User: The target is the NLP/P60 protein from Pelosinus.

Target sequence: MTIEELIKQVGKPYEQLDSNGKALGCLLPIYLLYPHLPRFDWPDNLGEYMRDMFKKHLQKIELEDIKEGDLLLIRLPFGLVHPAVYIGNDEVIDCMVETSLQKSRLGIYSRIEGVFRCQM

Starting nanobody, numbered sequentially along the chain: QVQLVESGGGLVQAGGSLRLSCAASGSNSIFDLMGWYRQAPGKQRDFLAVIFISGFTSYADSVKGRFTISRDNAKNTAYLQMNSLKVEDTAVYYCAATENIRSRDLYWGQGTQVTVSS

The predicted pose of the binder on its target:
């Protein structure tokens, strides 16, 4: 799926599991853009699993080199980890239970833990 | 001004149970996240559990299966049910909360002592 097609998905509802019972939730936009990334059962610590999966399957990128299609891991309170897709112009696509799939300003997030790039 | 007030701490024998409460005062806001940490003497403050306004929860591995977090959104109150307590659970237990999941800042309670005796 292209970035333009991902943006058209804004409003798609949050669902904790996919149709095969695998973890989805906040990973929805990541899997829409990169469906080849591994699927897994909802783990005890989703944040640690996401960190490990991103490090294993993606290239770490410096924040100043971020470009359209790159993935962010964002640190939220209580040690929670939140993934997002950078779509350019200081905007991201992310998904939370309260908002579903949405476009957000990157600047609303105060702590970016890392940036990652899927190699073609 | 938002205040978080913990209650329910105290002395309990190993194997026992306690229920902690965290009540917010001074705010009409329903918190996006409410949670619990603890700090034992000489150790770092450790995450225990968090509950979202939606009811979704996450737990530290060390307490999973023994502790249960819950909340009453109408009262803006969180609870921590602690079962099968061990001497290692002895700590000051802190409530924390935020009105905005995207904020870096947490409101903190003053803490309540939990002491588990053998």
């Amino acid at each position: 799926m292209t970035i333009e097609e991902l943006i058209k998905q804004v409003g798609k509802p949050y669902e904790q599991l996919d149709s095969n019972g695998k973890a989805l939730g906040c990973l929805l936009p990541i899997y829409l853009l990169y469906p080849h990334l591994p699927r897994f059962d909802w783990p005890d610590n989703l944040g640690e699993y996401m960190r490990d999966m991103f490090k294993k399957h993606l290239q770490k990128i410096e924040l100043e080199d971020i470009k359209e299609g790159d993935l962010l891991l964002i640190r939220l309170p209580f040690g929670l980890v939140h993934p997002a897709v950078y779509i350019g112009n200081d905007e991201v696509i992310d998904c939370m239970v309260e908002t579903s799939l949405q476009k957000s300003r990157l600047g609303i997030y105060s702590r970016i833990e890392g940036v990652f790039r899927c190699q073609m | 001004q938002v205040q978080l007030v913990e209650s329910g701490g105290g002395l309990v024998q190993a194997g026992g149970s306690l229920r902690l409460s965290c009540a917010a005062s001074g705010s009409n806001s329903i918190f996006d996240l409410m949670g619990w940490y603890r700090q034992a003497p000489g150790k770092q403050r450790d995450f225990l559990a968090v509950i979202f306004i939606s009811g979704f929860t996450s737990y530290a591995d060390s307490v999973k299966g023994r502790f249960t977090i819950s909340r009453d959104n109408a009262k803006n109150t969180a609870y921590l049910q602690m079962n099968s307590l061990k001497v290692e659970d002895t700590a000051v237990y802190y409530c924390a909360a935020t009105e905005n999941i995207r904020s870096r800042d947490l409101y903190w309670g003053q803490g309540t002592q939990v002491t588990v005796s053998s």

All structures and binding changes here are computed predictions, not experimental observations.

Does a binder mutant with valine 50 to tryptophan and isoleucine 53 to valine retain less predicted affinity than the starting design?

Model: Yes, far less, and the model cannot place it reliably. In the starting CDR2, Val50 rests against target Phe78 and Ile53 against target Glu98. Tryptophan may be too bulky beside Phe78, though the two changes cannot be separated. The starting design stays.

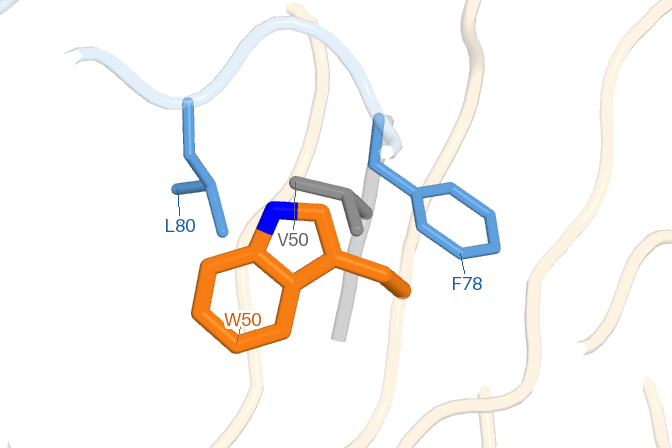
Valine 50 to tryptophan near target Phe78 and Leu80, with the old side chain gray, the new one orange and target residues blue. Here and below, any dashes link polar atoms that lie close in one sampled model; the discussion ignores those that don't recur across predictions.

User: Do serine 103 to glutamine and arginine 104 to leucine weaken or strengthen binding?

Model: They strengthen predicted binding, making this the best design so far. In CDR3, Ser103 only grazes target Pro77, whereas glutamine hydrogen-bonds to the backbone of target Ile108. Arg104 lies against target Ser110; leucine nestles among target Arg75, Leu76, Pro77 and Arg111, and its backbone bonds to Ser110. Binder Arg102 also gains a backbone bond with Ser110. Leucine plausibly offers a greasy surface without bringing positive charge near those arginines.

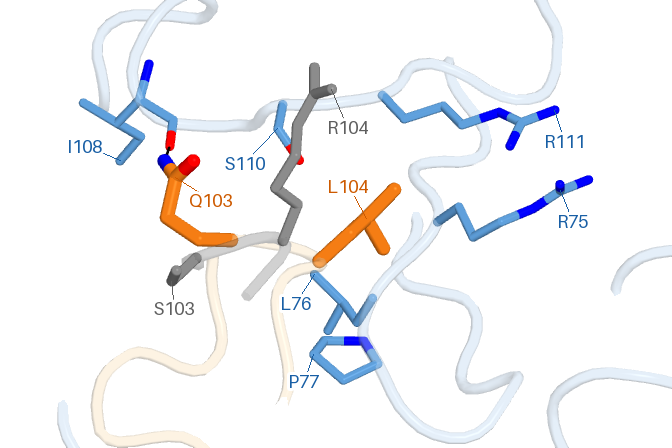
Arginine 104 to leucine and serine 103 to glutamine, with target Arg75, Leu76, Pro77, Ile108, Ser110 and Arg111.

User: Up, down or flat: how do tyrosine 59 to glutamine and leucine 106 to isoleucine affect binding?

Model: Down, the model predicts, so neither is kept. Binder position 59 has no lasting contact either way. In CDR3, Leu106 touches target Pro77 and Phe78, but isoleucine reaches only Pro77. Losing the aromatic ring may cost more than binder Phe56 gains by meeting target Trp42.

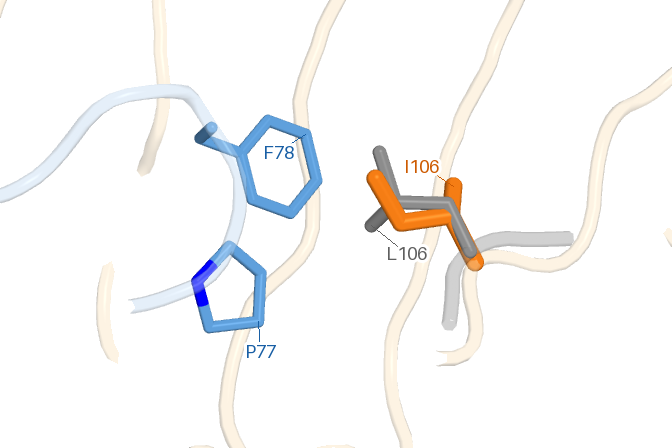
Leucine 106 to isoleucine, with target Pro77 and Phe78.

User: In your opinion, do threonine 57 to alanine and serine 58 to alanine push affinity up or down?

Model: Neither direction, by the prediction, and the best design so far stands. In CDR2, Thr57 has no stable contact and Ser58 merely brushes target Leu80. Neither alanine engages the target, so there seems little to lose.

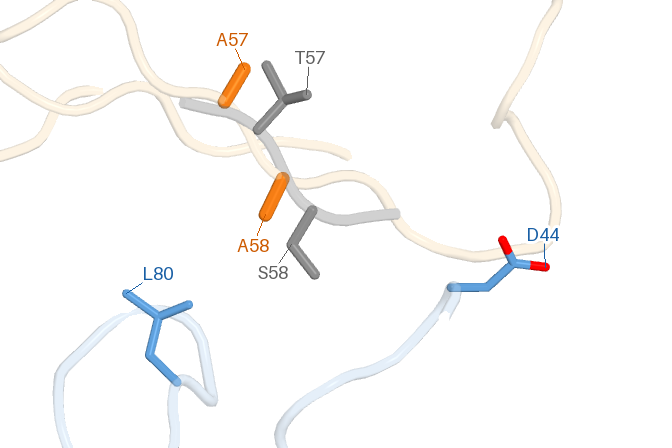
Serine 58 to alanine and threonine 57 to alanine, with target Asp44 and Leu80.

User: What do alanine 96 to phenylalanine and glutamine 103 to threonine do to affinity?

Model: They lower predicted affinity sharply, leaving no trustworthy complex, and are dropped. Binder Ala96 sits against target Phe78, where another ring may not fit. Threonine may also be too short for Gln103's bond to target Ile108.

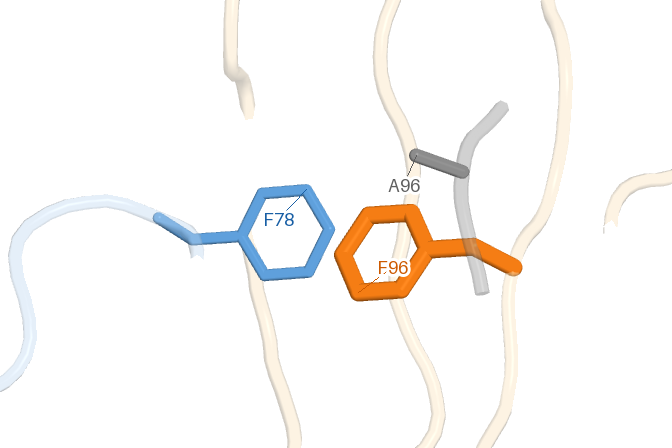
Alanine 96 to phenylalanine, with target Phe78.

User: Would serine 58 to phenylalanine and leucine 106 to phenylalanine help or hurt the interaction?

Model: They are predicted to hurt badly and are not kept. Binder Phe58 makes fuller contact with target Leu80 than serine does, Phe106 retains leucine's contacts with target Pro77 and Phe78, and binder Ser54 gains a hydrogen bond to target Glu98. These contacts do not explain the loss.

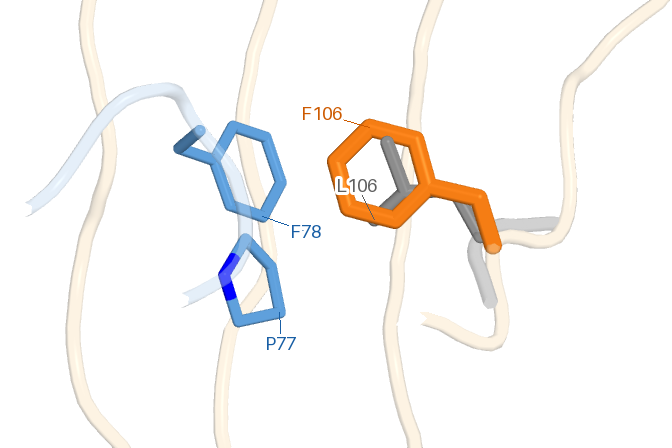
Leucine 106 to phenylalanine, with target Pro77 and Phe78.

User: Does a mutant with phenylalanine 52 to isoleucine and threonine 98 to lysine retain less affinity than the best design so far?

Model: Yes, much less in the model, which finds no dependable binding arrangement, so it is set aside. Binder Phe52 covers target Leu80, and Thr98 touches target Pro77. Removing a ring from this nonpolar patch could be costly, as could forcing a long, charged lysine against it.

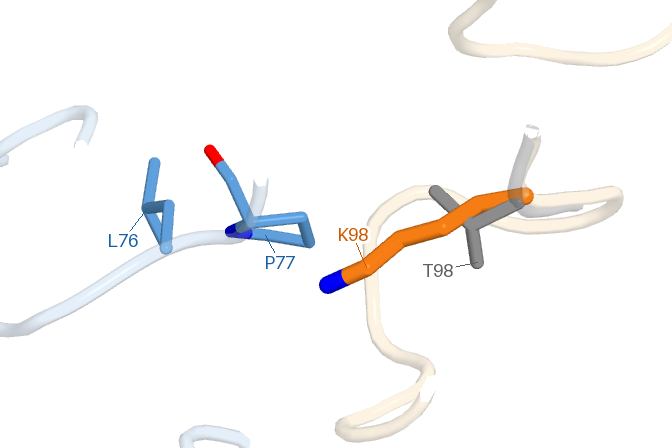
Threonine 98 to lysine, laid onto the earlier design's pose, with target Leu76 and Pro77.

User: Do arginine 102 to proline and leucine 104 to glutamate weaken or strengthen binding?

Model: They greatly weaken predicted binding and are discarded. Binder Pro102 keeps arginine's contacts with target Ile108 and Tyr109, but loses target Met96 and the backbone bond with target Ser110. Proline has no backbone NH to donate, which may matter. Binder Glu104 forms a salt bridge with target Arg111, but gives up leucine's packing and its bond to Ser110.

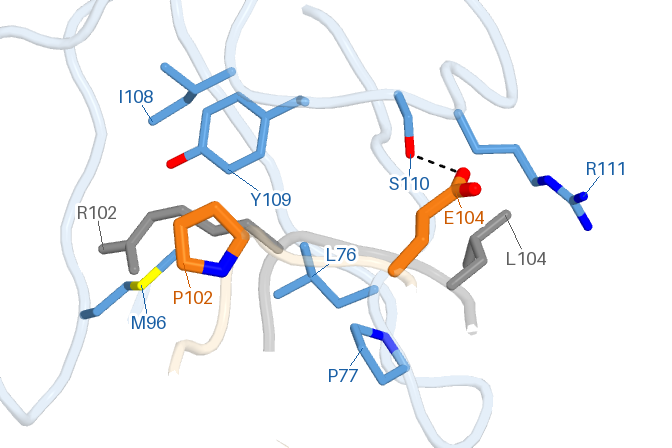
Arginine 102 to proline and leucine 104 to glutamate, with target Leu76, Pro77, Met96 and Ile108 through Arg111.

User: Up, down or flat for glycine 35 to leucine with leucine 104 to valine?

Model: Far down in the prediction, with no reliable placement, so both are left behind. Gly35 in CDR1 just skims target Phe78, and leucine could fill space that ring needs. Valine may also fall short of Leu104's reach across target Arg75, Leu76, Pro77 and Arg111.

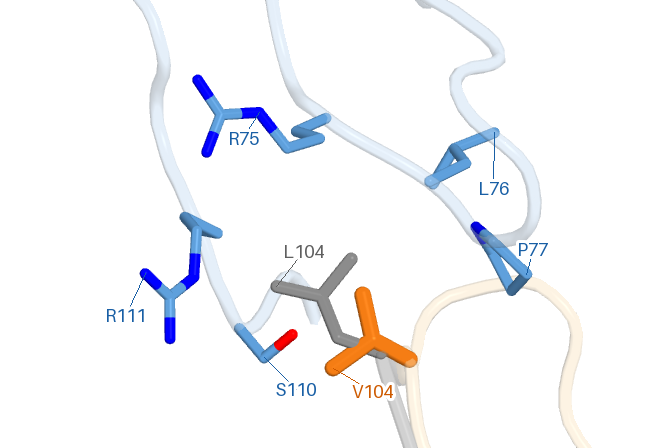
Leucine 104 to valine, with target Arg75, Leu76, Pro77, Ser110 and Arg111.

User: Which way do you think leucine 33 to tyrosine and serine 58 to arginine push affinity?

Model: Down, as modelled, and neither is adopted. In CDR1, Leu33 touches target Pro77, Phe78 and Leu80; tyrosine trades Pro77 for contact and a hydrogen bond with target Glu98. Binder Arg58, like serine, only grazes Leu80. Although binder Tyr37 gains a bond to the Phe78 backbone, binder Asp32 nears the like-charged Glu98, and Arg102 and Gln103 lose their bonds to target Ser110 and Ile108. The binder may be shifting at CDR3's expense.

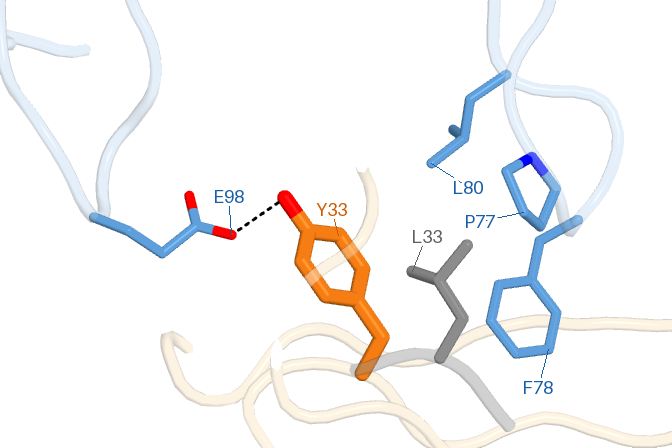
Leucine 33 to tyrosine, with target Pro77, Phe78, Leu80 and Glu98.

User: What do leucine 33 to methionine and leucine 104 to threonine do to affinity?

Model: They lower predicted affinity, so both leucines stay. Binder Met33 preserves the contacts with target Pro77, Phe78 and Leu80, while Thr104 keeps only target Arg75. The shorter, more polar threonine is the likelier cause, and a new bond from binder Ser54 to target Glu98 evidently does not compensate.

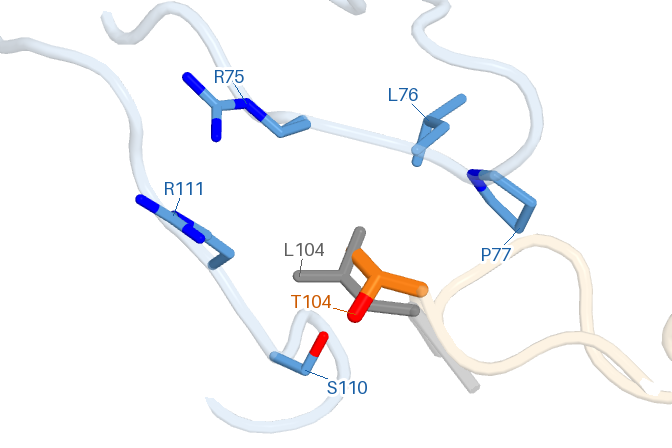
Leucine 104 to threonine, with target Arg75, Leu76, Pro77, Ser110 and Arg111.

User: Would asparagine 100 to aspartate and arginine 102 to histidine help or hurt?

Model: They help in the prediction, and this becomes the best design so far. Binder position 100 makes no persistent contact either way. His102 gives up target Met96 but keeps target Ile108 and Tyr109, and its backbone bonds more extensively to target Ser110, while binder Leu104 loses its bond there. Binder Ser54 gains a bond to target Glu98. Both changes reduce positive net charge near the target's arginines, which may contribute.

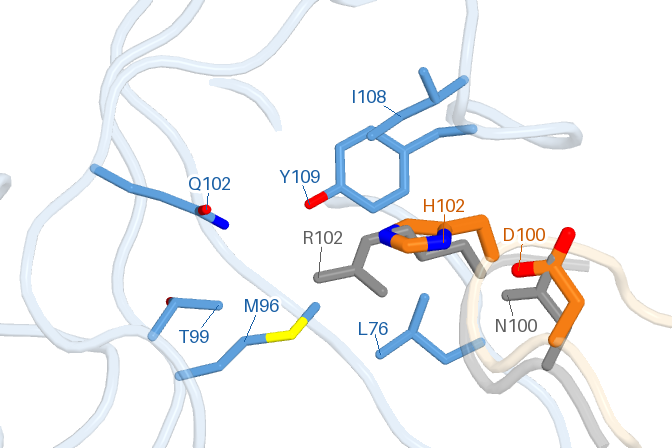
Arginine 102 to histidine and asparagine 100 to aspartate, with target residues including Leu76, Met96, Ile108 and Tyr109.

User: Does a mutant with glycine 35 to methionine and valine 50 to tyrosine retain less affinity than the best design so far?

Model: Yes, far less by the prediction, with no credible complex, so it is dropped. Binder Gly35 borders target Phe78, and Val50 touches both Phe78 and target Leu80. As in the earlier mutants enlarging these positions, crowding around the ring is a plausible cause.

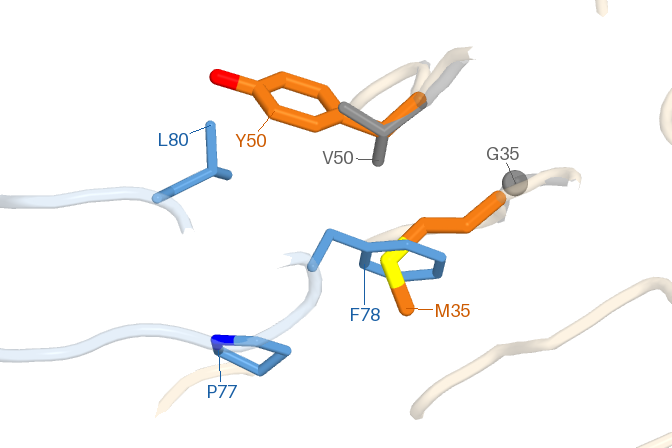
Valine 50 to tyrosine and glycine 35 to methionine, laid onto the earlier design's pose, with target Pro77, Phe78 and Leu80.

User: Do phenylalanine 52 to leucine and tyrosine 59 to glycine weaken or strengthen binding?

Model: They weaken predicted binding and are not retained. Binder Leu52 hardly reaches target Leu80, which phenylalanine covers, and Gly59 loses tyrosine's faint contact with target Asp44. Binder Ser54 meets target Val97 but loses its bond to target Glu98. Reduced cover over Leu80 may matter, and glycine could also loosen CDR2.

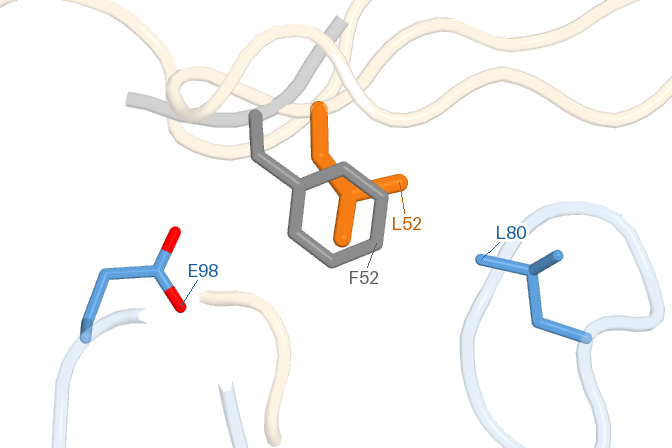
Phenylalanine 52 to leucine, with target Leu80 and Glu98.

User: Up, down or flat for serine 29 to valine with serine 58 to valine?

Model: Up, the model predicts, making this the best design so far. Binder position 29 has no regular contact as either residue. Ser58 has none in the preceding design, but valine settles against target Leu80. A compact nonpolar group may suit this spot better than tiny alanine or bulky phenylalanine and arginine. The gain comes even though binder Gln103 loses its bond to target Ile108.

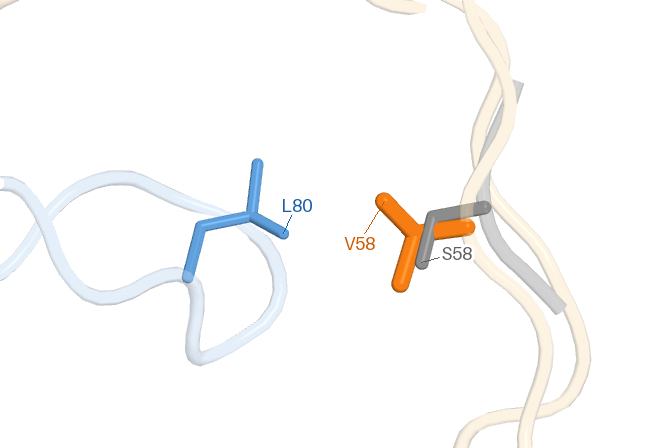
Serine 58 to valine, with target Leu80.

User: Would you say phenylalanine 31 to methionine and isoleucine 53 to threonine push affinity up or down?

Model: Neither; predicted affinity is about the same, so they are not carried forward. Binder position 31 stays out of steady contact. Ile53 leans on target Glu98, whereas threonine hydrogen-bonds to it through side chain and backbone. Those bonds may just repay the lost packing and displaced water.

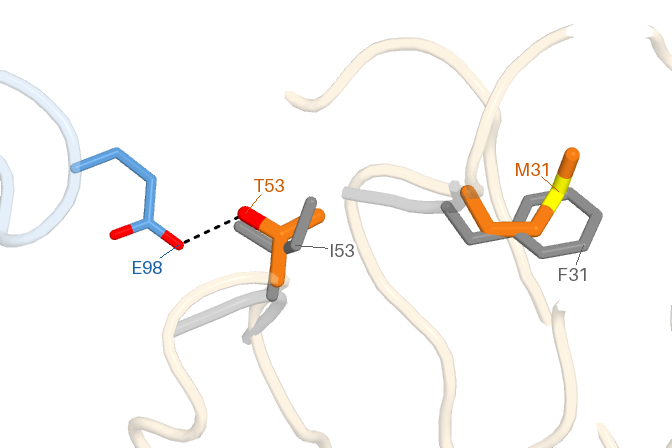
Isoleucine 53 to threonine and phenylalanine 31 to methionine, with target Glu98.

User: Which design is best overall?

Model: The one carrying Val29, Val58, Asp100, His102, Gln103 and Leu104. It is predicted to bind far better than the start, with a confidently modelled interface.

Final sequence: QVQLVESGGGLVQAGGSLRLSCAASGSNVIFDLMGWYRQAPGKQRDFLAVIFISGFTVYADSVKGRFTISRDNAKNTAYLQMNSLKVEDTAVYYCAATEDIHQLDLYWGQGTQVTVSS

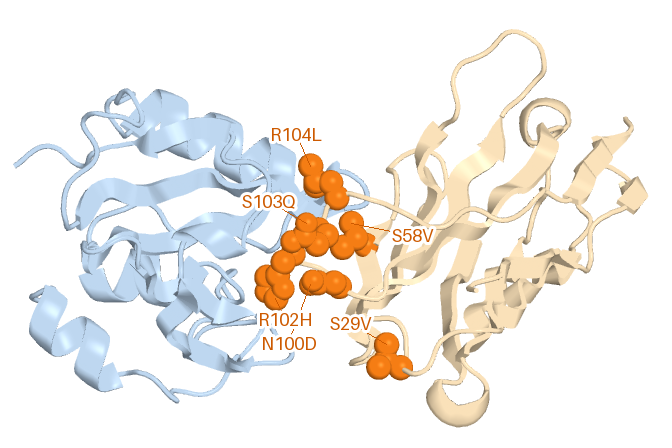
The final complex, with the target pale blue, the binder pale orange and side chains that differ from the start as orange spheres.

User: What does this target want from a binder?

Model: The predictions favor a close nonpolar fit around target Pro77, Phe78 and Leu80. Binder Leu33, Tyr37, Phe47, Val50, Ala96 and Leu106 surround Phe78, with Gly35 apparently leaving it room. Thr98 meets Pro77, while aromatic Phe52 and compact Val58 cover Leu80.

In CDR3, they favor Ile101 against target Leu76 and Met96, histidine at 102 against target Ile108 and Tyr109 with its backbone bonded to Ser110, and leucine at 104 between target Arg75, Leu76, Pro77 and Arg111. At the edges, binder Lys64 pairs with target Asp44, and position 53 accepts isoleucine or threonine beside target Glu98.

They argue against bulk at binder positions 35, 50 and 96, lysine at 98, proline at 102, shorter or charged residues at 104, and replacing Leu33, Phe52 or Leu106. Since every mutant pairs changes, these preferences are inferences, but new polar bonds repeatedly fail to make up for lost packing in the predictions.